# Mutating an antibody Fv against a Sharpea DUF1934 protein

The starting design is an antibody Fv that sits across several loops and strands of a DUF1934 domain-containing protein from Sharpea. All structures and outcomes here are computed predictions, plausible but never measured.

Target: MNKKYIYKSVINHGSFKESVSYEEKGKYHYDQGNHVVKFVSNGEKFEISYNDHHVSLKHGQSNLFLSTFEEIENDYVTQYGVMHLTTRVLKLESAENKLSLIYELVVQGEVVSTVYIMLRGQELSDEA

Starting design: VH: EVQLQQSGPDLVKPGASVKISCKTSGYTFTDASLHWVKQSHGKSLEWIGGINTRTDITSYNQKFKDKATMTVDKSSSTGYMELRSLTSEDSAVYYCTRWELPVTPTKKNIYWGQGTLVTVSS VL: DIQMTQTTSSLSASLGDRVTITCSASQGVSIYLNWYQQKPDGTVKLLIYYISNLKSGVPSRFSGSGSGTDYSLTISNLEPEDIATYYCQQYNVSPFTFGGGTKLEIK

The prefixes H: and L: mark the binder's heavy and light chains, and target residues have no prefix. Numbering is sequential along each chain.

The target's Phe69, a loop residue, is surrounded by H:Ser33, H:His35, H:Asn52, H:Ser59, H:Trp99 and L:Phe96. On the adjoining strand, Glu70 forms a salt bridge with H:Lys108, and Glu71 with H:Arg54. The light chain also reaches Gln32, Gly33, Asn51 and His54. Each step is compared with the working design, the best one so far.

## Step 1

In the prediction, H:Leu101Arg/L:Gly28Tyr/L:Tyr91Trp/L:Asn92Ser appears to compromise binding severely. The original residues are all engaged: H:Leu101 lies against Glu70 and Glu71, L:Tyr91 hydrogen-bonds to His54 and Glu70, and the backbones of L:Gly28 and L:Asn92 bond to Gln32 and Asn51. Tryptophan lacks the tyrosine hydroxyl, but the variant has no reliable pose, so no single mutation can be blamed.

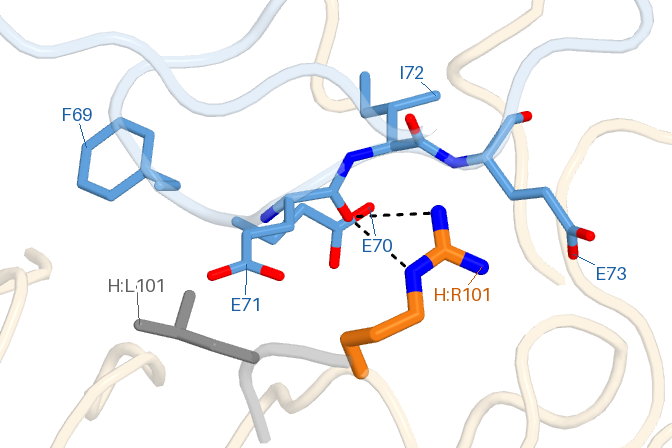
H:Leu101Arg beside Phe69 through Glu73, with the old side chain gray, the new one orange and target residues blue. The close-ups each come from a single predicted structure, whose polar contacts are dashed; the text counts only contacts that most of the models share.

## Step 2

With L:Gly28Phe included, the binder is expected to track the working design closely. This CDR-L1 position gives up its backbone hydrogen bond to Gln32, and the new ring only grazes Asp31 and Asn34. New bonds from L:Gln27 to the Gln32 backbone and from L:Tyr32 to the Leu66 backbone may compensate. The starting design stays.

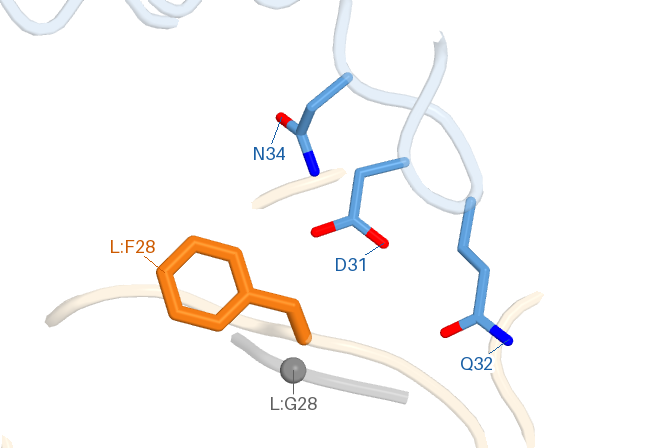
L:Gly28Phe with Asp31, Gln32 and Asn34.

## Step 3

H:Thr106Asn is a probable improvement in binding. Neither residue keeps contact with the target, so the effect is presumably indirect, perhaps through the shape of CDR-H3. H:Val103 now rests against Glu70 and makes a backbone-to-backbone hydrogen bond with Glu71, and H:Ile57 reaches Leu90. H:Leu101 loses its packing on Glu70, as does L:Tyr32 on Ile72. This becomes the working design.

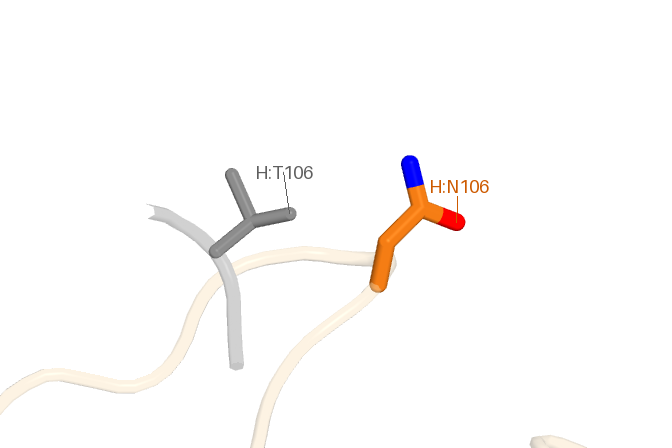
H:Thr106Asn, with the old binder laid onto the new pose and no target residue close enough to draw.

## Step 4

On this prediction, H:Gly50Val/H:Ile57Tyr/H:Ser59Thr/L:Gln27Ser would make binding much weaker. In CDR-H2, H:Gly50 skims Phe69, H:Ile57 covers Thr68, Val89 and Leu90, and H:Ser59 bonds to His53 while touching Phe69. L:Gln27 contacts Gln32 and Gly33. All the heavy-chain replacements add bulk and might crowd the Phe69 loop, though no dependable pose emerges to confirm it.

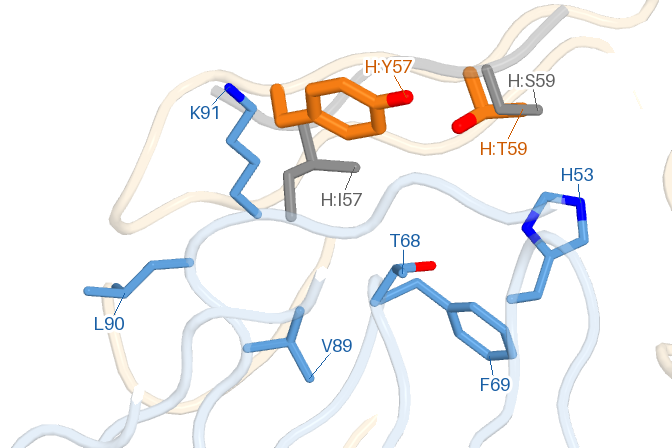
H:Ile57Tyr/H:Ser59Thr with His53, Thr68, Phe69, Val89 and Leu90.

## Step 5

Once H:Thr104Leu is introduced, the Fv becomes a far weaker binder in the model. The CDR-H3 threonine lies against Glu73, whereas the leucine variant cannot be placed with confidence. A larger, nonpolar side chain may suit this acidic neighbor poorly or may disturb the loop. The contacts do not explain so large a drop.

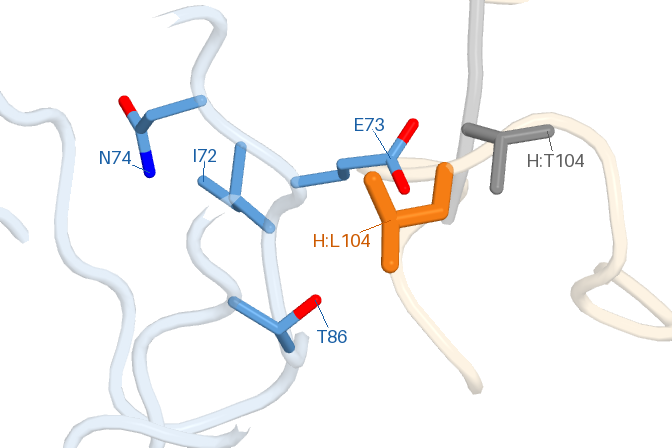
H:Thr104Leu laid onto the earlier pose, with Ile72, Glu73, Asn74 and Thr86.

## Step 6

In the model, H:Arg54Ala/H:Leu101Asn/H:Thr104Lys/L:Phe96Ser appears to damage binding badly. Alanine cannot keep the H:Arg54 salt bridge to Glu71, and serine lacks the ring that L:Phe96 sets against His53 and Phe69. The residues resting on Glu71 and Glu73, H:Leu101 and H:Thr104, change too. With no trustworthy pose, these effects cannot be separated.

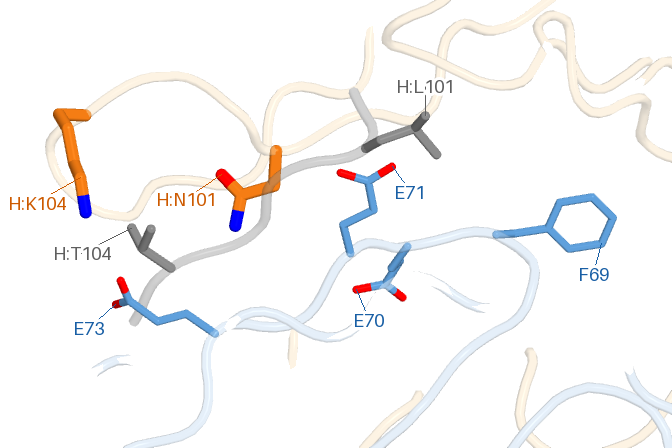
H:Leu101Asn/H:Thr104Lys laid onto the earlier pose, with Phe69, Glu70, Glu71 and Glu73.

## Step 7

As long as it carries H:Asn52Ile/H:Arg54Tyr/L:Tyr50Trp/L:Tyr91Ala, the binder is expected to fall far short of the working design. The replacements remove the H:Asn52 amide that bonds to the Thr68 backbone, the charge that pairs with Glu71, and the tyrosine hydroxyls that bond to Glu70. Losing so much polar complementarity is a plausible cause, but the pose is too uncertain to check.

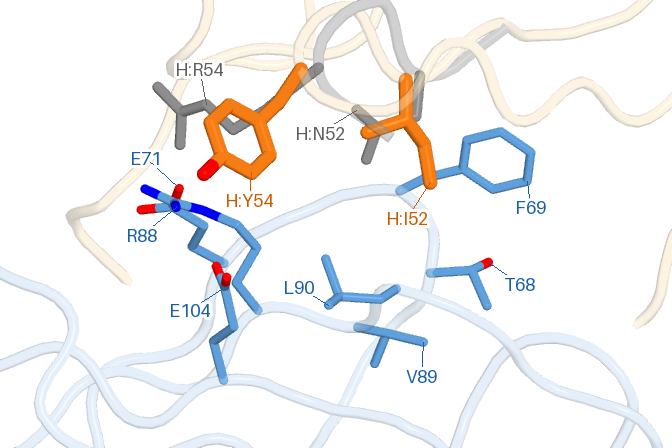
H:Arg54Tyr/H:Asn52Ile with Thr68, Phe69, Glu71, Arg88 and Leu90.

## Step 8

H:Arg54Lys/H:Pro102Ile/L:Lys55Tyr/L:Ser94Gly is a probable gain in affinity. Like arginine, H:Lys54 forms a salt bridge with Glu71 while lying against the similarly charged Arg88. H:Ile102 packs against Glu71, which proline only brushed. Where serine skimmed His53, L:Gly94 makes a backbone hydrogen bond to Asp52, perhaps helped by glycine's flexibility. Neither residue at L:55 has a lasting target contact.

Elsewhere, L:Val93 reaches Asn51, H:Trp99 leaves Phe69, and H:Val103 and H:Thr104 loosen their hold on Glu73. Credit belongs to the set, which is carried forward into the working design.

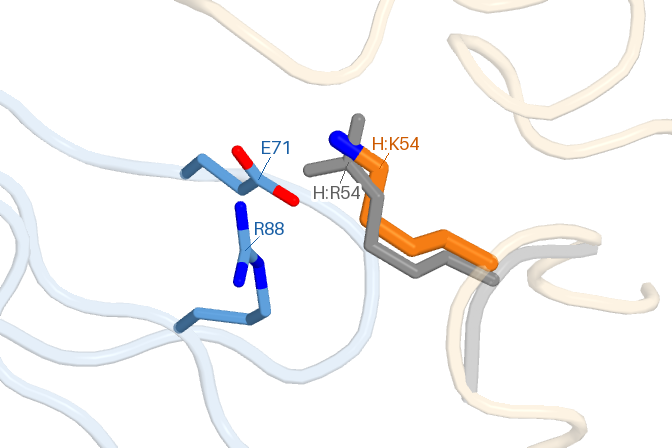
H:Arg54Lys with Glu71 and Arg88.

## Step 9

According to the prediction, H:Ser59Tyr/H:Ile102Asp/H:Val103Tyr/H:Thr104Lys would weaken binding greatly. H:Ile102 and H:Val103 lie along Glu70 and Glu71, with H:Thr104 just reaching Glu73. An aspartate here could be repelled, and tyrosine may be too large for the H:Ser59 site beside His53 and Phe69. Both ideas remain guesses without a credible pose.

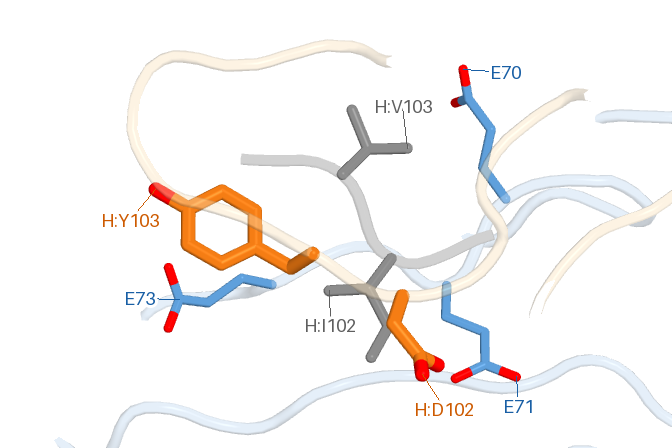
H:Val103Tyr/H:Ile102Asp laid onto the earlier pose, with Glu70, Glu71 and Glu73.

## Step 10

Once H:Ser33Gly/H:Thr55Ser/H:Ile102Leu/L:Tyr32Gln is introduced, the Fv is predicted to bind far less tightly. The mutations trim side chains touching Phe69 (H:Ser33) and Arg88 (H:Thr55), reshape the one against Glu71, and remove the tyrosine that packs against and bonds to His54. Modest losses may add up, but the model finds no convincing placement to show which matters.

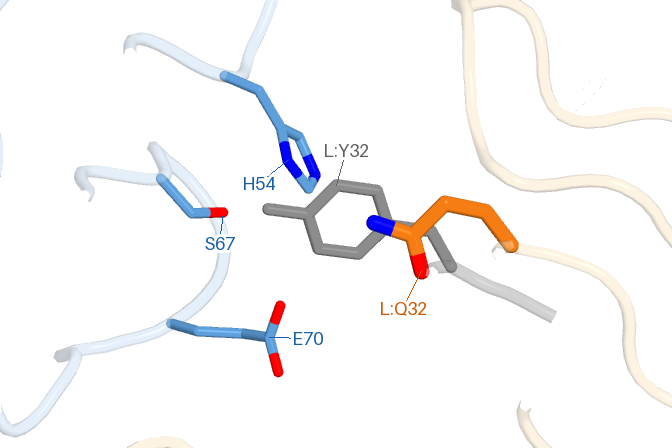
L:Tyr32Gln with His54, Ser67 and Glu70.

## Step 11

By the computed result, L:Gln27Tyr appears to be neutral for binding. Glutamine hydrogen-bonds to the Gly33 backbone, whereas tyrosine lies against Gln32 and Gly33. Trading a polar bond for packing seems to come out even at this CDR-L1 position, and the working design keeps glutamine.

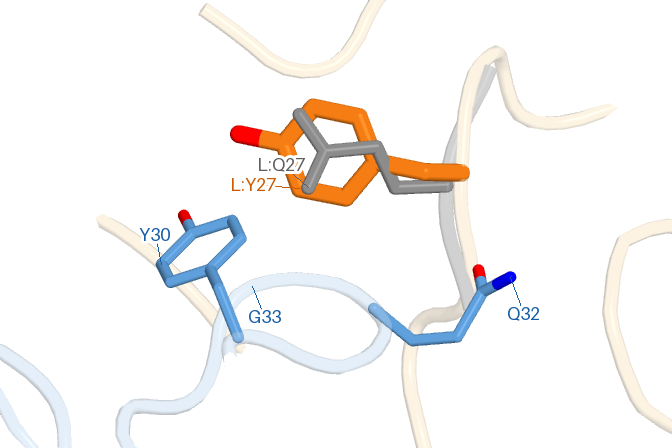
L:Gln27Tyr with Tyr30, Gln32 and Gly33.

## Step 12

With H:Leu101Thr included, the binder is expected to underperform the working design. Threonine keeps the backbone hydrogen bond with Glu71 but loses leucine's packing against Phe69 and Glu71, probably because it is shorter. The bonds from L:Tyr32 to His54 and from L:Tyr91 to Glu70 also disappear.

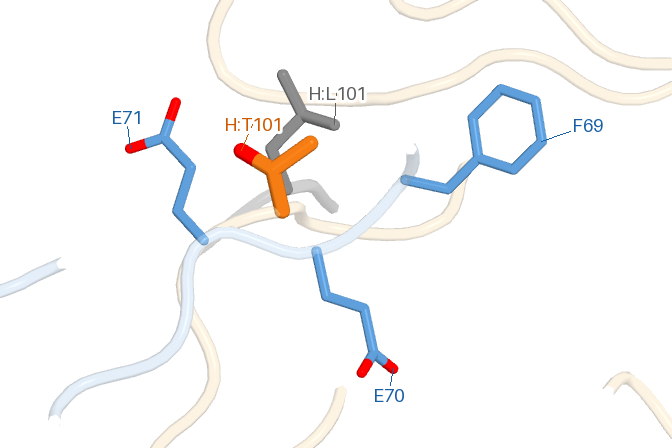
H:Leu101Thr with Phe69, Glu70 and Glu71.

## Step 13

H:Asn52Ile on its own is a probable major impairment of binding. Isoleucine still touches Phe69, but its side chain cannot hydrogen-bond to the Thr68 backbone. H:Lys54 and H:Thr55 also lose their packing on Arg88, and H:Ile57 on Thr68, suggesting that the asparagine holds CDR-H2 in place. This mutation may also have contributed in step 7.

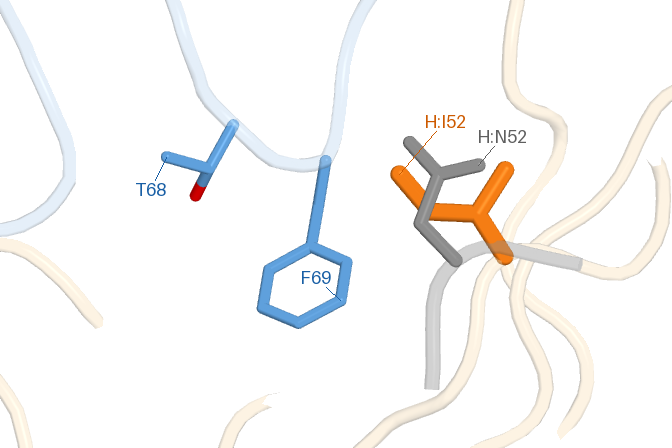
H:Asn52Ile with Thr68 and Phe69.

## Step 14

On this prediction, H:Ser59Met would make binding weaker. Methionine touches Asp52, His53 and Phe69 but gives up serine's hydrogen bond to His53. H:Val103 gains contact with Ile72, and the L:Tyr91 backbone switches from His54 to His53, while L:Tyr32 and L:Tyr50 lose their bonds to His54 and Glu70. The site seems to prefer a very small polar residue, consistent with steps 4 and 9, although neither isolates this position.

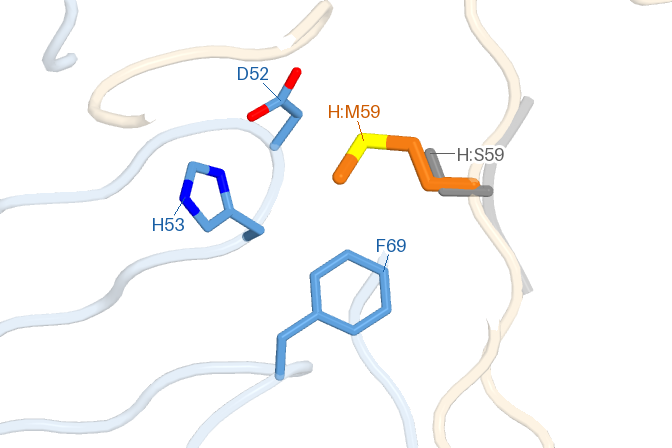
H:Ser59Met with Asp52, His53 and Phe69.

## Step 15

Once H:Leu101Arg is introduced alone, the Fv becomes a weaker binder in the model. Arginine keeps its packing and backbone bond with Glu71 and adds a salt bridge there, but H:Lys54 loses its own. It also approaches the positive Arg88, while H:Thr104 regains Glu73. As with threonine, the contact with Phe69 and the bond from L:Tyr91 to Glu70 vanish, suggesting that leucine's nonpolar fit matters more than added charge.

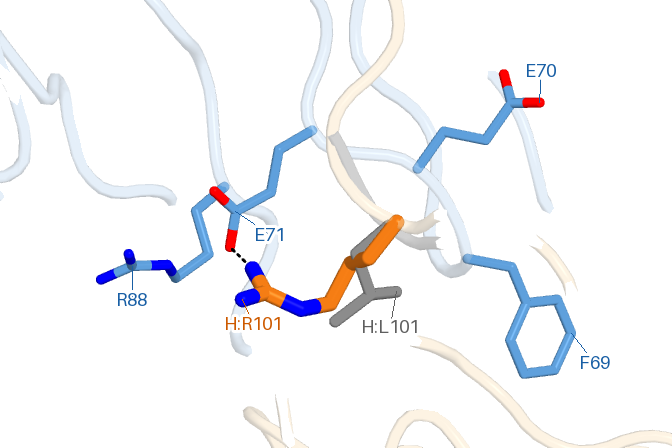
H:Leu101Arg with Phe69, Glu70, Glu71 and Arg88.

## The final design and what the target wants

The best design comes from step 8 and carries H:Arg54Lys/H:Pro102Ile/H:Thr106Asn/L:Lys55Tyr/L:Ser94Gly. It is predicted to bind far better than the start, with a confidently modelled interface.

Final design: VH: EVQLQQSGPDLVKPGASVKISCKTSGYTFTDASLHWVKQSHGKSLEWIGGINTKTDITSYNQKFKDKATMTVDKSSSTGYMELRSLTSEDSAVYYCTRWELIVTPNKKNIYWGQGTLVTVSS VL: DIQMTQTTSSLSASLGDRVTITCSASQGVSIYLNWYQQKPDGTVKLLIYYISNLYSGVPSRFSGSGSGTDYSLTISNLEPEDIATYYCQQYNVGPFTFGGGTKLEIK

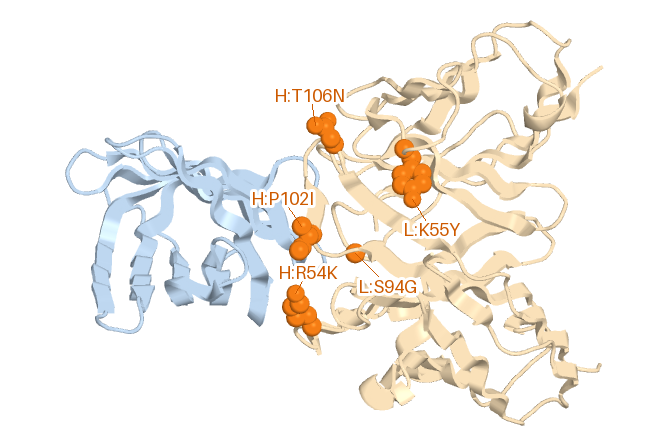
The final complex, with the target pale blue, the binder pale orange and side chains that differ from the start as orange spheres.

The predictions favor a close fit around Phe69: leucine at H:101, asparagine at H:52 to bond to the Thr68 backbone, and serine at H:59 to bond to His53. H:Ser33, H:His35 and L:Phe96 complete this enclosure.

Along Glu70 and Glu71, the favored design combines positive charges at H:54 and H:108, tyrosine hydroxyls at L:50 and L:91, and aliphatic residues at H:101 through H:103, with backbone bonds to Glu71. L:Tyr32 and L:Gly94 engage His54 and Asp52. Several of these assignments rest on modelled contacts rather than isolated mutations. Asparagine at H:106 seems to help without touching the target, while an aromatic residue at L:27 or L:28 is tolerated without predicted gain.

The predictions argue against replacing the polar residues at H:52, H:59 or H:104 with hydrophobic ones, shortening H:Leu101, or placing a positive charge there to compete for Glu71 beside Arg88.